# Substitutions in an antibody Fv against a sigma 54 modulation protein

The binder covered a stretch of β-strands and adjoining loops on the sigma 54 modulation protein / S30EA ribosomal protein from Planctomycetota, a surface where hydrophobic side chains lay among acidic and basic ones. All structures and binding effects here were computed, and experiments might show otherwise.

Target sequence, possibly a single domain: MAISVHARGIRMTESLKSWVETKLESAVSRLGHRGQSVRVLLFDENGPNRGGEDKACRVVVRMARNETLVVEDKDVHIHALVDRVCDRIALAIDRRAERRRAHR

Starting Fv: VH: QVHLVQSGSELKKPGASVKVSCKASGYTITKYNIKWVRQAPGQGLEWMGWINTKTGEPAYAQGFTGRFVFSLDTSVDTAFLEISSLKTEDTGIYYCATSGPINPDSDGNNLFALNVWGRGTLVTVSS VL: QSVLTQPPSASGTPGQSVNISCSGSSSNIEENFVYWYQQLPGTAPKLLIYRNNNRPSGVPDRFSGSKSDTSASLAISGLRSEDEADYYCATPEGMSTDILFGGGTKLTVL

Structure prediction before any mutation:
């Protein structure tokens, strides 16, 4: 499964990129051969919501049969942001799997 | 209340320059990035790019990487769009906008919604 | 070059429903959230729908959005004369921070 990490206005170090790729790979591991690609955009979006959230993340997971999952989030801390996005992705994958089993 | 106040209409000749201002009112401009959108007469909306109001770093859409400059003066809570070597096809309304909170107390993850707009600045370029 | 295609015009009578379509591609509508803007004559655009089907506070529930695959739709029920405006769909393009706007639909209420 191809994973690509994109950034705008955020310094993308090799350690950050590697960490993001590892978290995304783990989050989508249950797709197996149904997973086609994972694309992530990390960017600096000033958003002084309460708590000063200014890092943004959008992830697109493409699956078999032209299924697409999109998750977006914001946080002050980029690692917390990516962790929460990955949790949301994993949950969404599990819910889709439950729905397929229920329809059998 | 988040509000964007734009400068008045401009009439220019080809080859001149123009500088349009966008003043944040009711908030400090560093809280939200400023997005720029143009609309040629009788045409639709066209994305130009944005400026990070915390760092001053601009991001330009393709087609706007030459004669267009976004800048910022945080001491007066104002963003600027400067267009040099004006052409007649630069005629249009130039809007500034931001992706601030959509609902009071809660907007969740508003990353791409343009929910606060200035009234626009008409720039007319004619010989 | 990516394009969001809208019909250039639409019309309806007061009380009827109308749908305004927005056709795109996998790199925009399918992979990104869709937004809708209303532009009344002589005014700045106003956010009408965000993230496919959510309404900002103050937008009546007779406005609704939906999307399927590479297409999105704005539905307006109970048409009123004040709904006469230009309507634009918008979405991020690819994995960038750039926003792509549709060409706009002029809605006439007859």

Binder residues carry H: for the heavy chain or L: for the light, and target residues have no prefix. Numbering is sequential along each chain. Each trial modified the parent, meaning the best design up to that point.

## Trial 1: L:F33S

L:F33, in CDR-L1, lay against V70 and E72. Compared with the parent, L:F33S was predicted to leave a poorer binder. The complex could not be modelled reliably; serine was probably too small and polar to replace the ring.

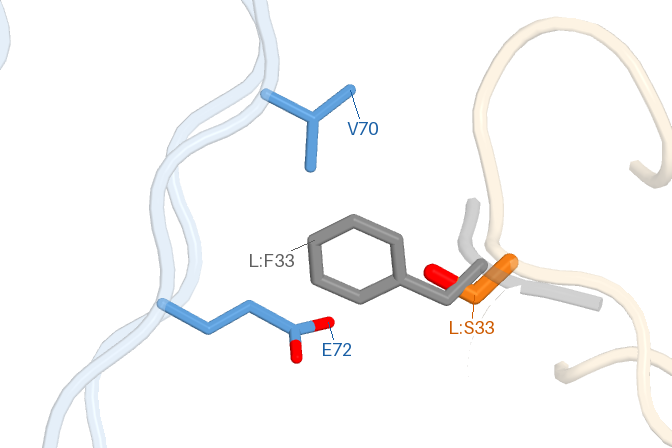
L:F33S beside V70 and E72, with the old side chain gray, the new one orange and target residues blue. Dashes in these pictures mark polar contacts in a single prediction; the text follows the consensus of the predictions, so the two can differ.

## Trial 2: H:S99D, H:L111F, L:T97S

In CDR-H3, H:S99 grazed E45, while H:L111 nestled among F43, A56, E72 and K74. L:T97, in CDR-L3, touched F43. The variant was predicted to be strongly affinity-lowering. No dependable binding geometry emerged. Aspartate might have repelled E45, or phenylalanine overfilled the leucine's site.

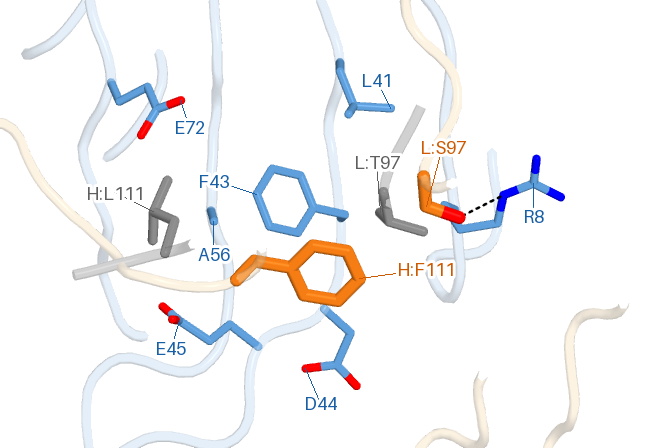
H:L111F and L:T97S with F43, A56, E72 and neighboring target residues.

## Trial 3: H:N109L

H:N109, in CDR-H3, hydrogen-bonded to D73 and the K74 backbone. Its leucine variant was modelled as the stronger binder and became the parent. Leucine rested along E72, D73 and K74, while H:F112 lost contact with E72. Even charged residues offer nonpolar carbon surface, which may have compensated for the lost hydrogen bonds in this setting.

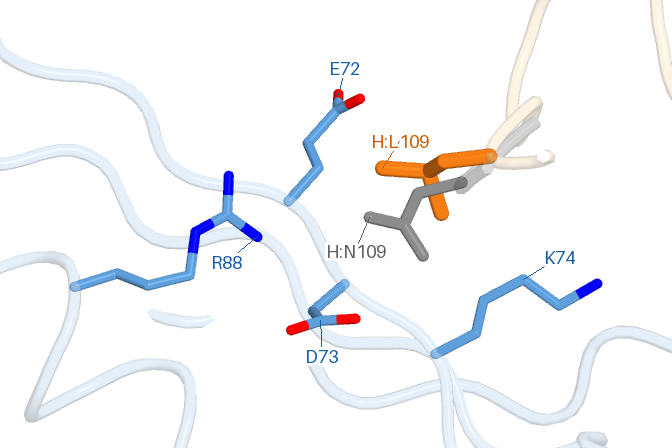
H:N109L beside E72, D73 and K74.

## Trial 4: H:N33L, H:T53S, H:S99R

H:N33, in CDR-H1, hydrogen-bonded to E45 and N46, H:T53 in CDR-H2 bonded to N46, and H:S99 skimmed E45. Together the substitutions were predicted to weaken binding. Serine still bonded to N46, but leucine could only lean against the loop. Arginine paired with E45 while approaching the positive K74. Lost hydrogen bonds or repulsion may have outweighed the new salt bridge.

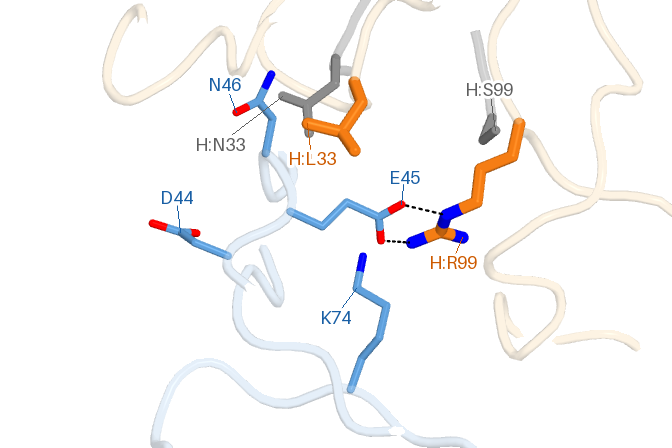
H:N33L and H:S99R with D44, E45, N46 and K74.

## Trial 5: H:L109N, L:T97I

H:L109 lay along E72, D73 and K74, and L:T97 touched R8 and F43. The pair was computed to lower affinity. Asparagine regained its bond to D73 and isoleucine kept threonine's partners, while a backbone bond between H:K31 and G47 disappeared. Neither substitution could be singled out.

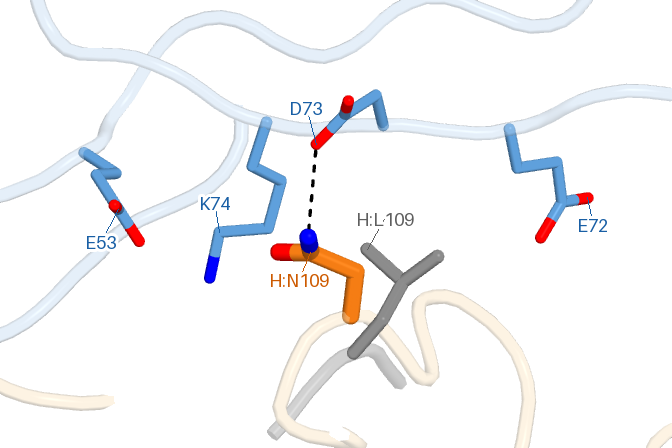
H:L109N beside E72, D73 and K74.

## Trial 6: H:N33D, H:P58N, L:T97V

H:N33 bonded to E45 and N46, the H:P58 backbone in CDR-H2 bonded to R8, and L:T97 met R8 and F43. This variant was modelled as a far weaker binder, with no trustworthy placement on the target. Aspartate near the acidic D44 and E45 was one plausible cause, and losing proline's rigidity another.

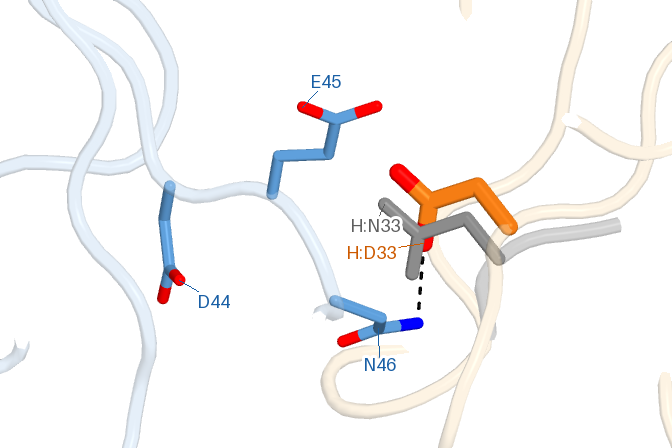
H:N33D beside D44, E45 and N46.

## Trial 7: H:K31G, H:G108D

H:K31, in CDR-H1, made a backbone hydrogen bond with G47; H:G108, in CDR-H3, had no lasting target contact. The substitutions were predicted to give a better binder, and both were kept. Glycine preserved the backbone bond and aspartate found no steady partner, so the contacts left the gain unexplained.

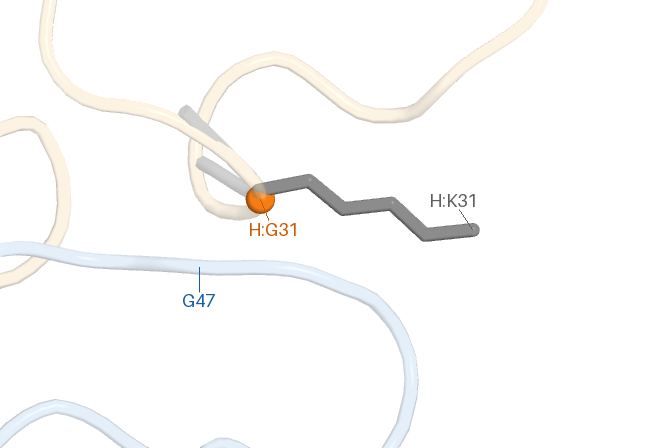
H:K31G beside G47.

## Trial 8: L:E31I, L:M95D

L:E31, in CDR-L1, formed salt bridges with R39 and R62, bonded to R58 through its backbone and touched V60. L:M95, in CDR-L3, spread across H6, R39, V40, L41 and R58. Predicted affinity fell sharply, and the model yielded no credible complex. The pair probably mismatched both sites, removing an acid from the arginines and placing one against hydrophobic L41.

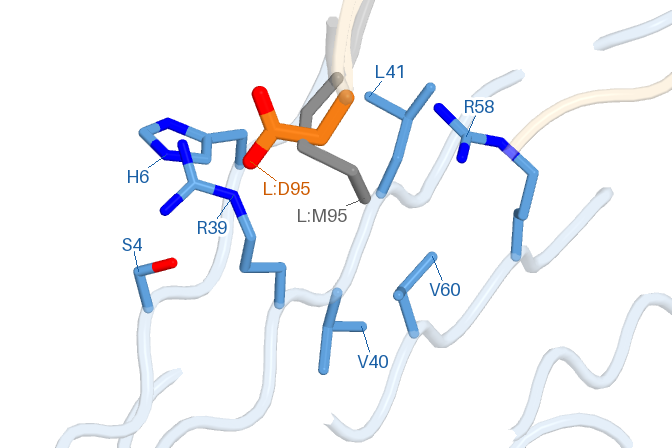
L:M95D with H6, R39, V40, L41 and R58.

## Trial 9: L:S26A, L:N32D

In CDR-L1, L:S26 brushed R62 and L:N32 hydrogen-bonded to R58. The variant was expected to bind more weakly than its parent. Alanine stayed marginal, while aspartate formed a salt bridge with R58 and L:M95 lost contact with that arginine. The new ion pair may not have repaid the cost of stripping water from a charge.

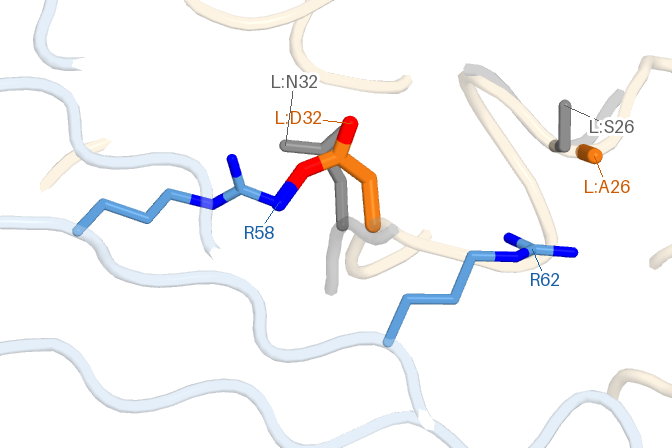
L:N32D and L:S26A with R58 and R62.

## Trial 10: H:N33Y, H:N52A, H:L111T

H:N33 bonded to N46 and the D44 backbone, H:N52 in CDR-H2 bonded to D44, and H:L111 met F43, A56, E72 and K74. The combination was predicted to leave a poorer binder. Tyrosine held D44 but not N46, alanine lost contact, and threonine reached only F43. H:T30 and H:T53 also released N46. Both the thinner hydrogen-bond network and the reduced packing probably contributed.

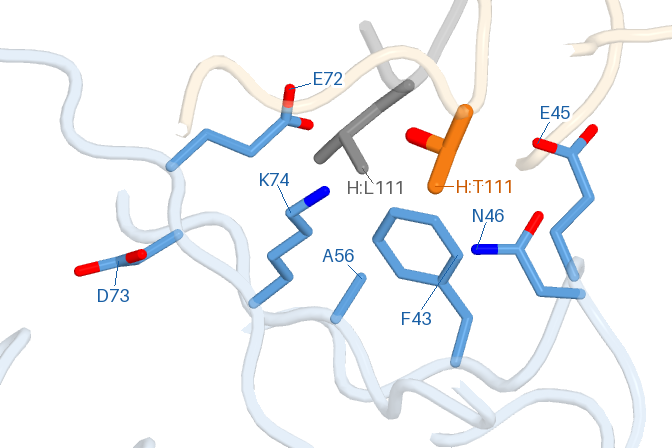
H:L111T with F43, A56, E72 and K74.

## Trial 11: H:Y32H, L:E31D

H:Y32, in CDR-H1, covered G47 and P48, and L:E31 bridged R39 and R62. The variant was computed to roughly preserve affinity, so the parent stayed. Histidine still met P48. Aspartate lost the backbone bond to R58 but retained both salt bridges, suggesting that charge mattered more here than length.

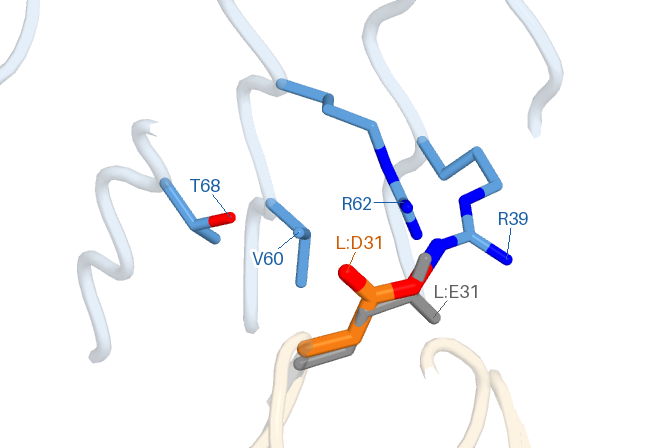
L:E31D with R39, V60 and R62.

## Trial 12: L:E30L

L:E30, in CDR-L1, formed a salt bridge with R62. The leucine variant was modelled as the stronger binder and was carried forward. Leucine settled against N66 and T68; elsewhere H:N52 gained a bond to N46 and H:F112 reached R58. With L:E31 already pairing with R62, covering uncharged surface may have been worth more than another acid.

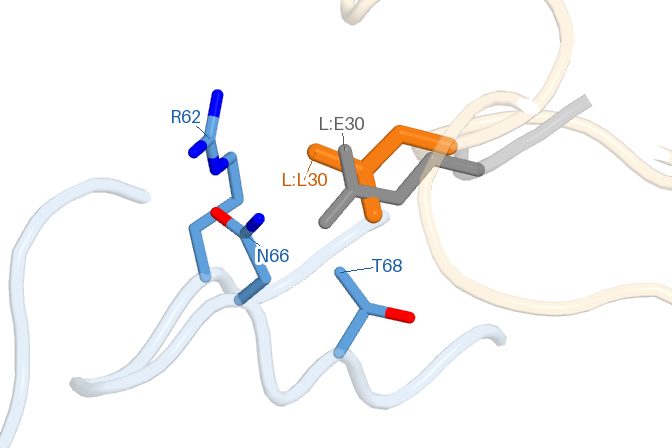
L:E30L beside R62, N66 and T68.

## Trial 13: H:W50R, H:N52Q, L:T97I

H:W50, in CDR-H2, lightly contacted R8 and D44, H:N52 bonded to D44 and N46, and L:T97 touched R8 and F43. The substitutions were predicted to improve binding, and all three entered the parent. Arginine formed a salt bridge with D44, despite the nearby positive R8. Glutamine kept asparagine's bonds and added packing against D44, while isoleucine retained threonine's partners. Closer engagement of D44 was a likely contributor, though the effects were not separated.

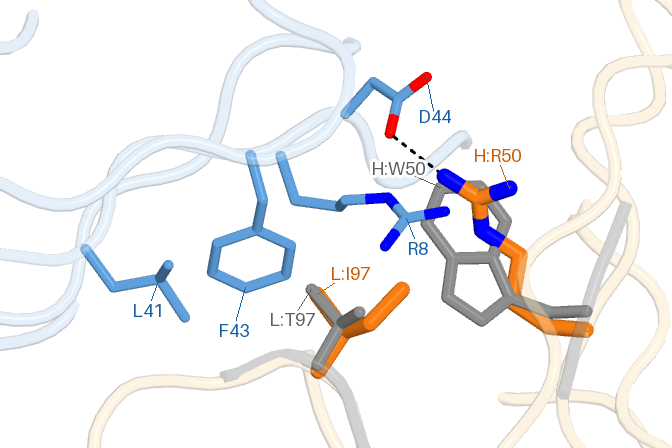
L:T97I and H:W50R with R8, L41, F43 and D44.

## Trial 14: H:L109N

H:L109 still lay along E72, D73 and K74. Restoring asparagine alone left predicted affinity about the same, and leucine was retained. Asparagine bonded to and rested against D73. Leucine's earlier advantage therefore seemed to depend on the rest of the interface.

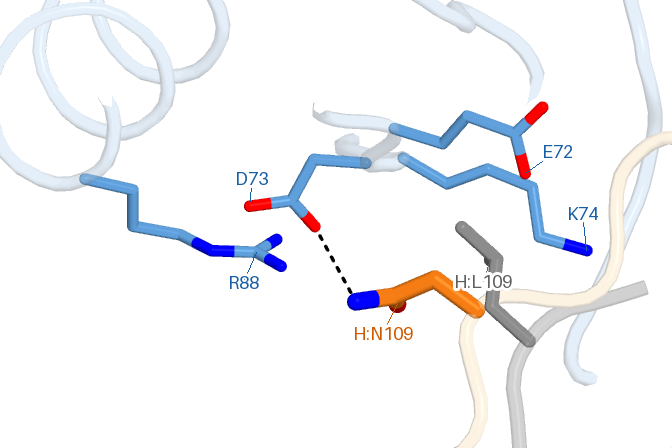
H:L109N with E72, D73, K74 and R88.

## Trial 15: H:R50T

H:R50 paired with D44 close to R8. The threonine variant was modelled as the weaker binder. Threonine made no persistent contact, and H:Q52 lost its bond to N46. This single substitution suggested that reaching D44 was worth the proximity to R8.

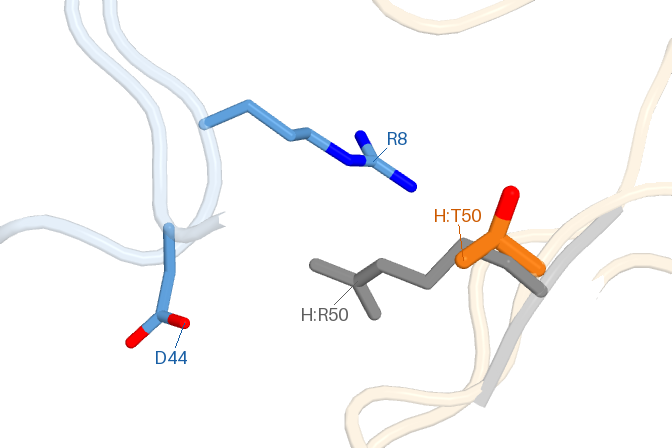
H:R50T with R8 and D44.

## Trial 16: H:S99T, L:Y35R, L:E93D

H:S99 grazed E45, L:Y35 in CDR-L1 grazed E72, and L:E93 in CDR-L3 had no regular partner. Binding was predicted to be essentially unchanged, and the parent stood. All three replacements stayed peripheral, which probably explained the indifference. Elsewhere L:R51 paired with E72, and H:F112 left R58.

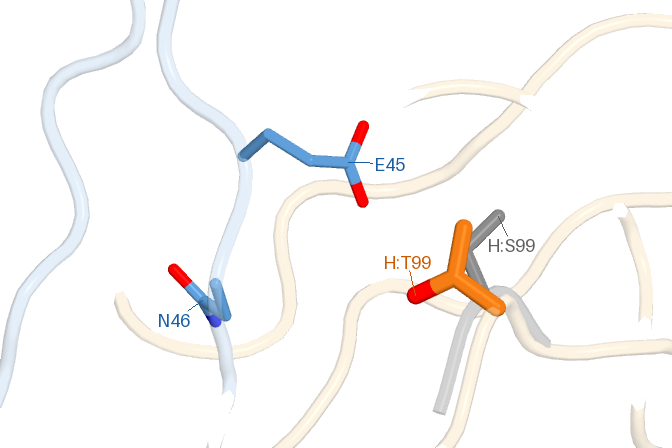
H:S99T beside E45 and N46.

## Trial 17: H:N103D

H:N103, in CDR-H3, made no sustained target contact. H:N103D was computed to be roughly affinity-preserving and was not adopted. Aspartate likewise stayed clear of the target, presumably too distant for its charge to matter.

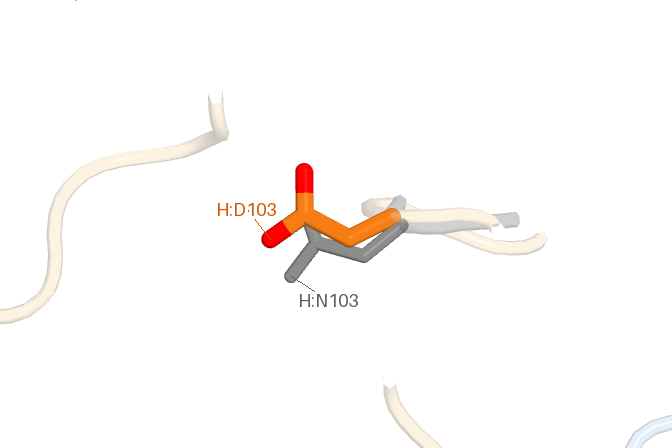
H:N103D, with no target residue near enough to be drawn.

## The final design and what the target wants

The best design came from trial 13 and carried H:K31G, H:W50R, H:N52Q, H:G108D, H:N109L, L:E30L and L:T97I. It was predicted to bind far better than the starting Fv, with a confidently modelled interface.

Final Fv: VH: QVHLVQSGSELKKPGASVKVSCKASGYTITGYNIKWVRQAPGQGLEWMGRIQTKTGEPAYAQGFTGRFVFSLDTSVDTAFLEISSLKTEDTGIYYCATSGPINPDSDDLNLFALNVWGRGTLVTVSS VL: QSVLTQPPSASGTPGQSVNISCSGSSSNILENFVYWYQQLPGTAPKLLIYRNNNRPSGVPDRFSGSKSDTSASLAISGLRSEDEADYYCATPEGMSIDILFGGGTKLTVL

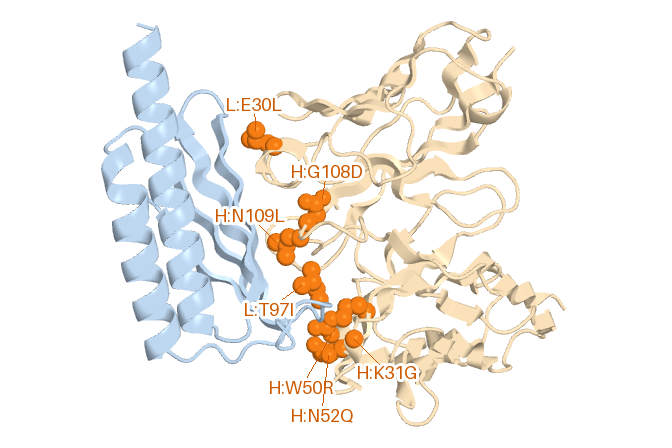
The final complex, with the target pale blue, the binder pale orange and side chains that differ from the start as orange spheres.

Along the target segment from D44 to P48, the predictions favored polar partners: H:N33, H:Q52 and H:T53 for hydrogen bonds, and a long basic side chain at H:50 for D44. H:K35 and H:K54, never varied, paired with E45 and D54.

Across the strands, they favored substantial nonpolar side chains: L:F33 over V70, H:L111 by F43 and A56, L:M95 over L41, and L:L30 beside N66 and T68. Either acid at L:31 appeared to suit R39 and R62, and H:109 accepted leucine or asparagine in the finished interface.

The predictions argued against shrinking L:F33 or H:R50. Less certainly, because the substitutions came in groups, they disfavored replacing H:N33 or H:L111, removing the L:31 acid, and putting aspartate near E45 or L41. An added salt bridge was no guarantee of better predicted binding; its value seemed to depend on the packing and charges around it.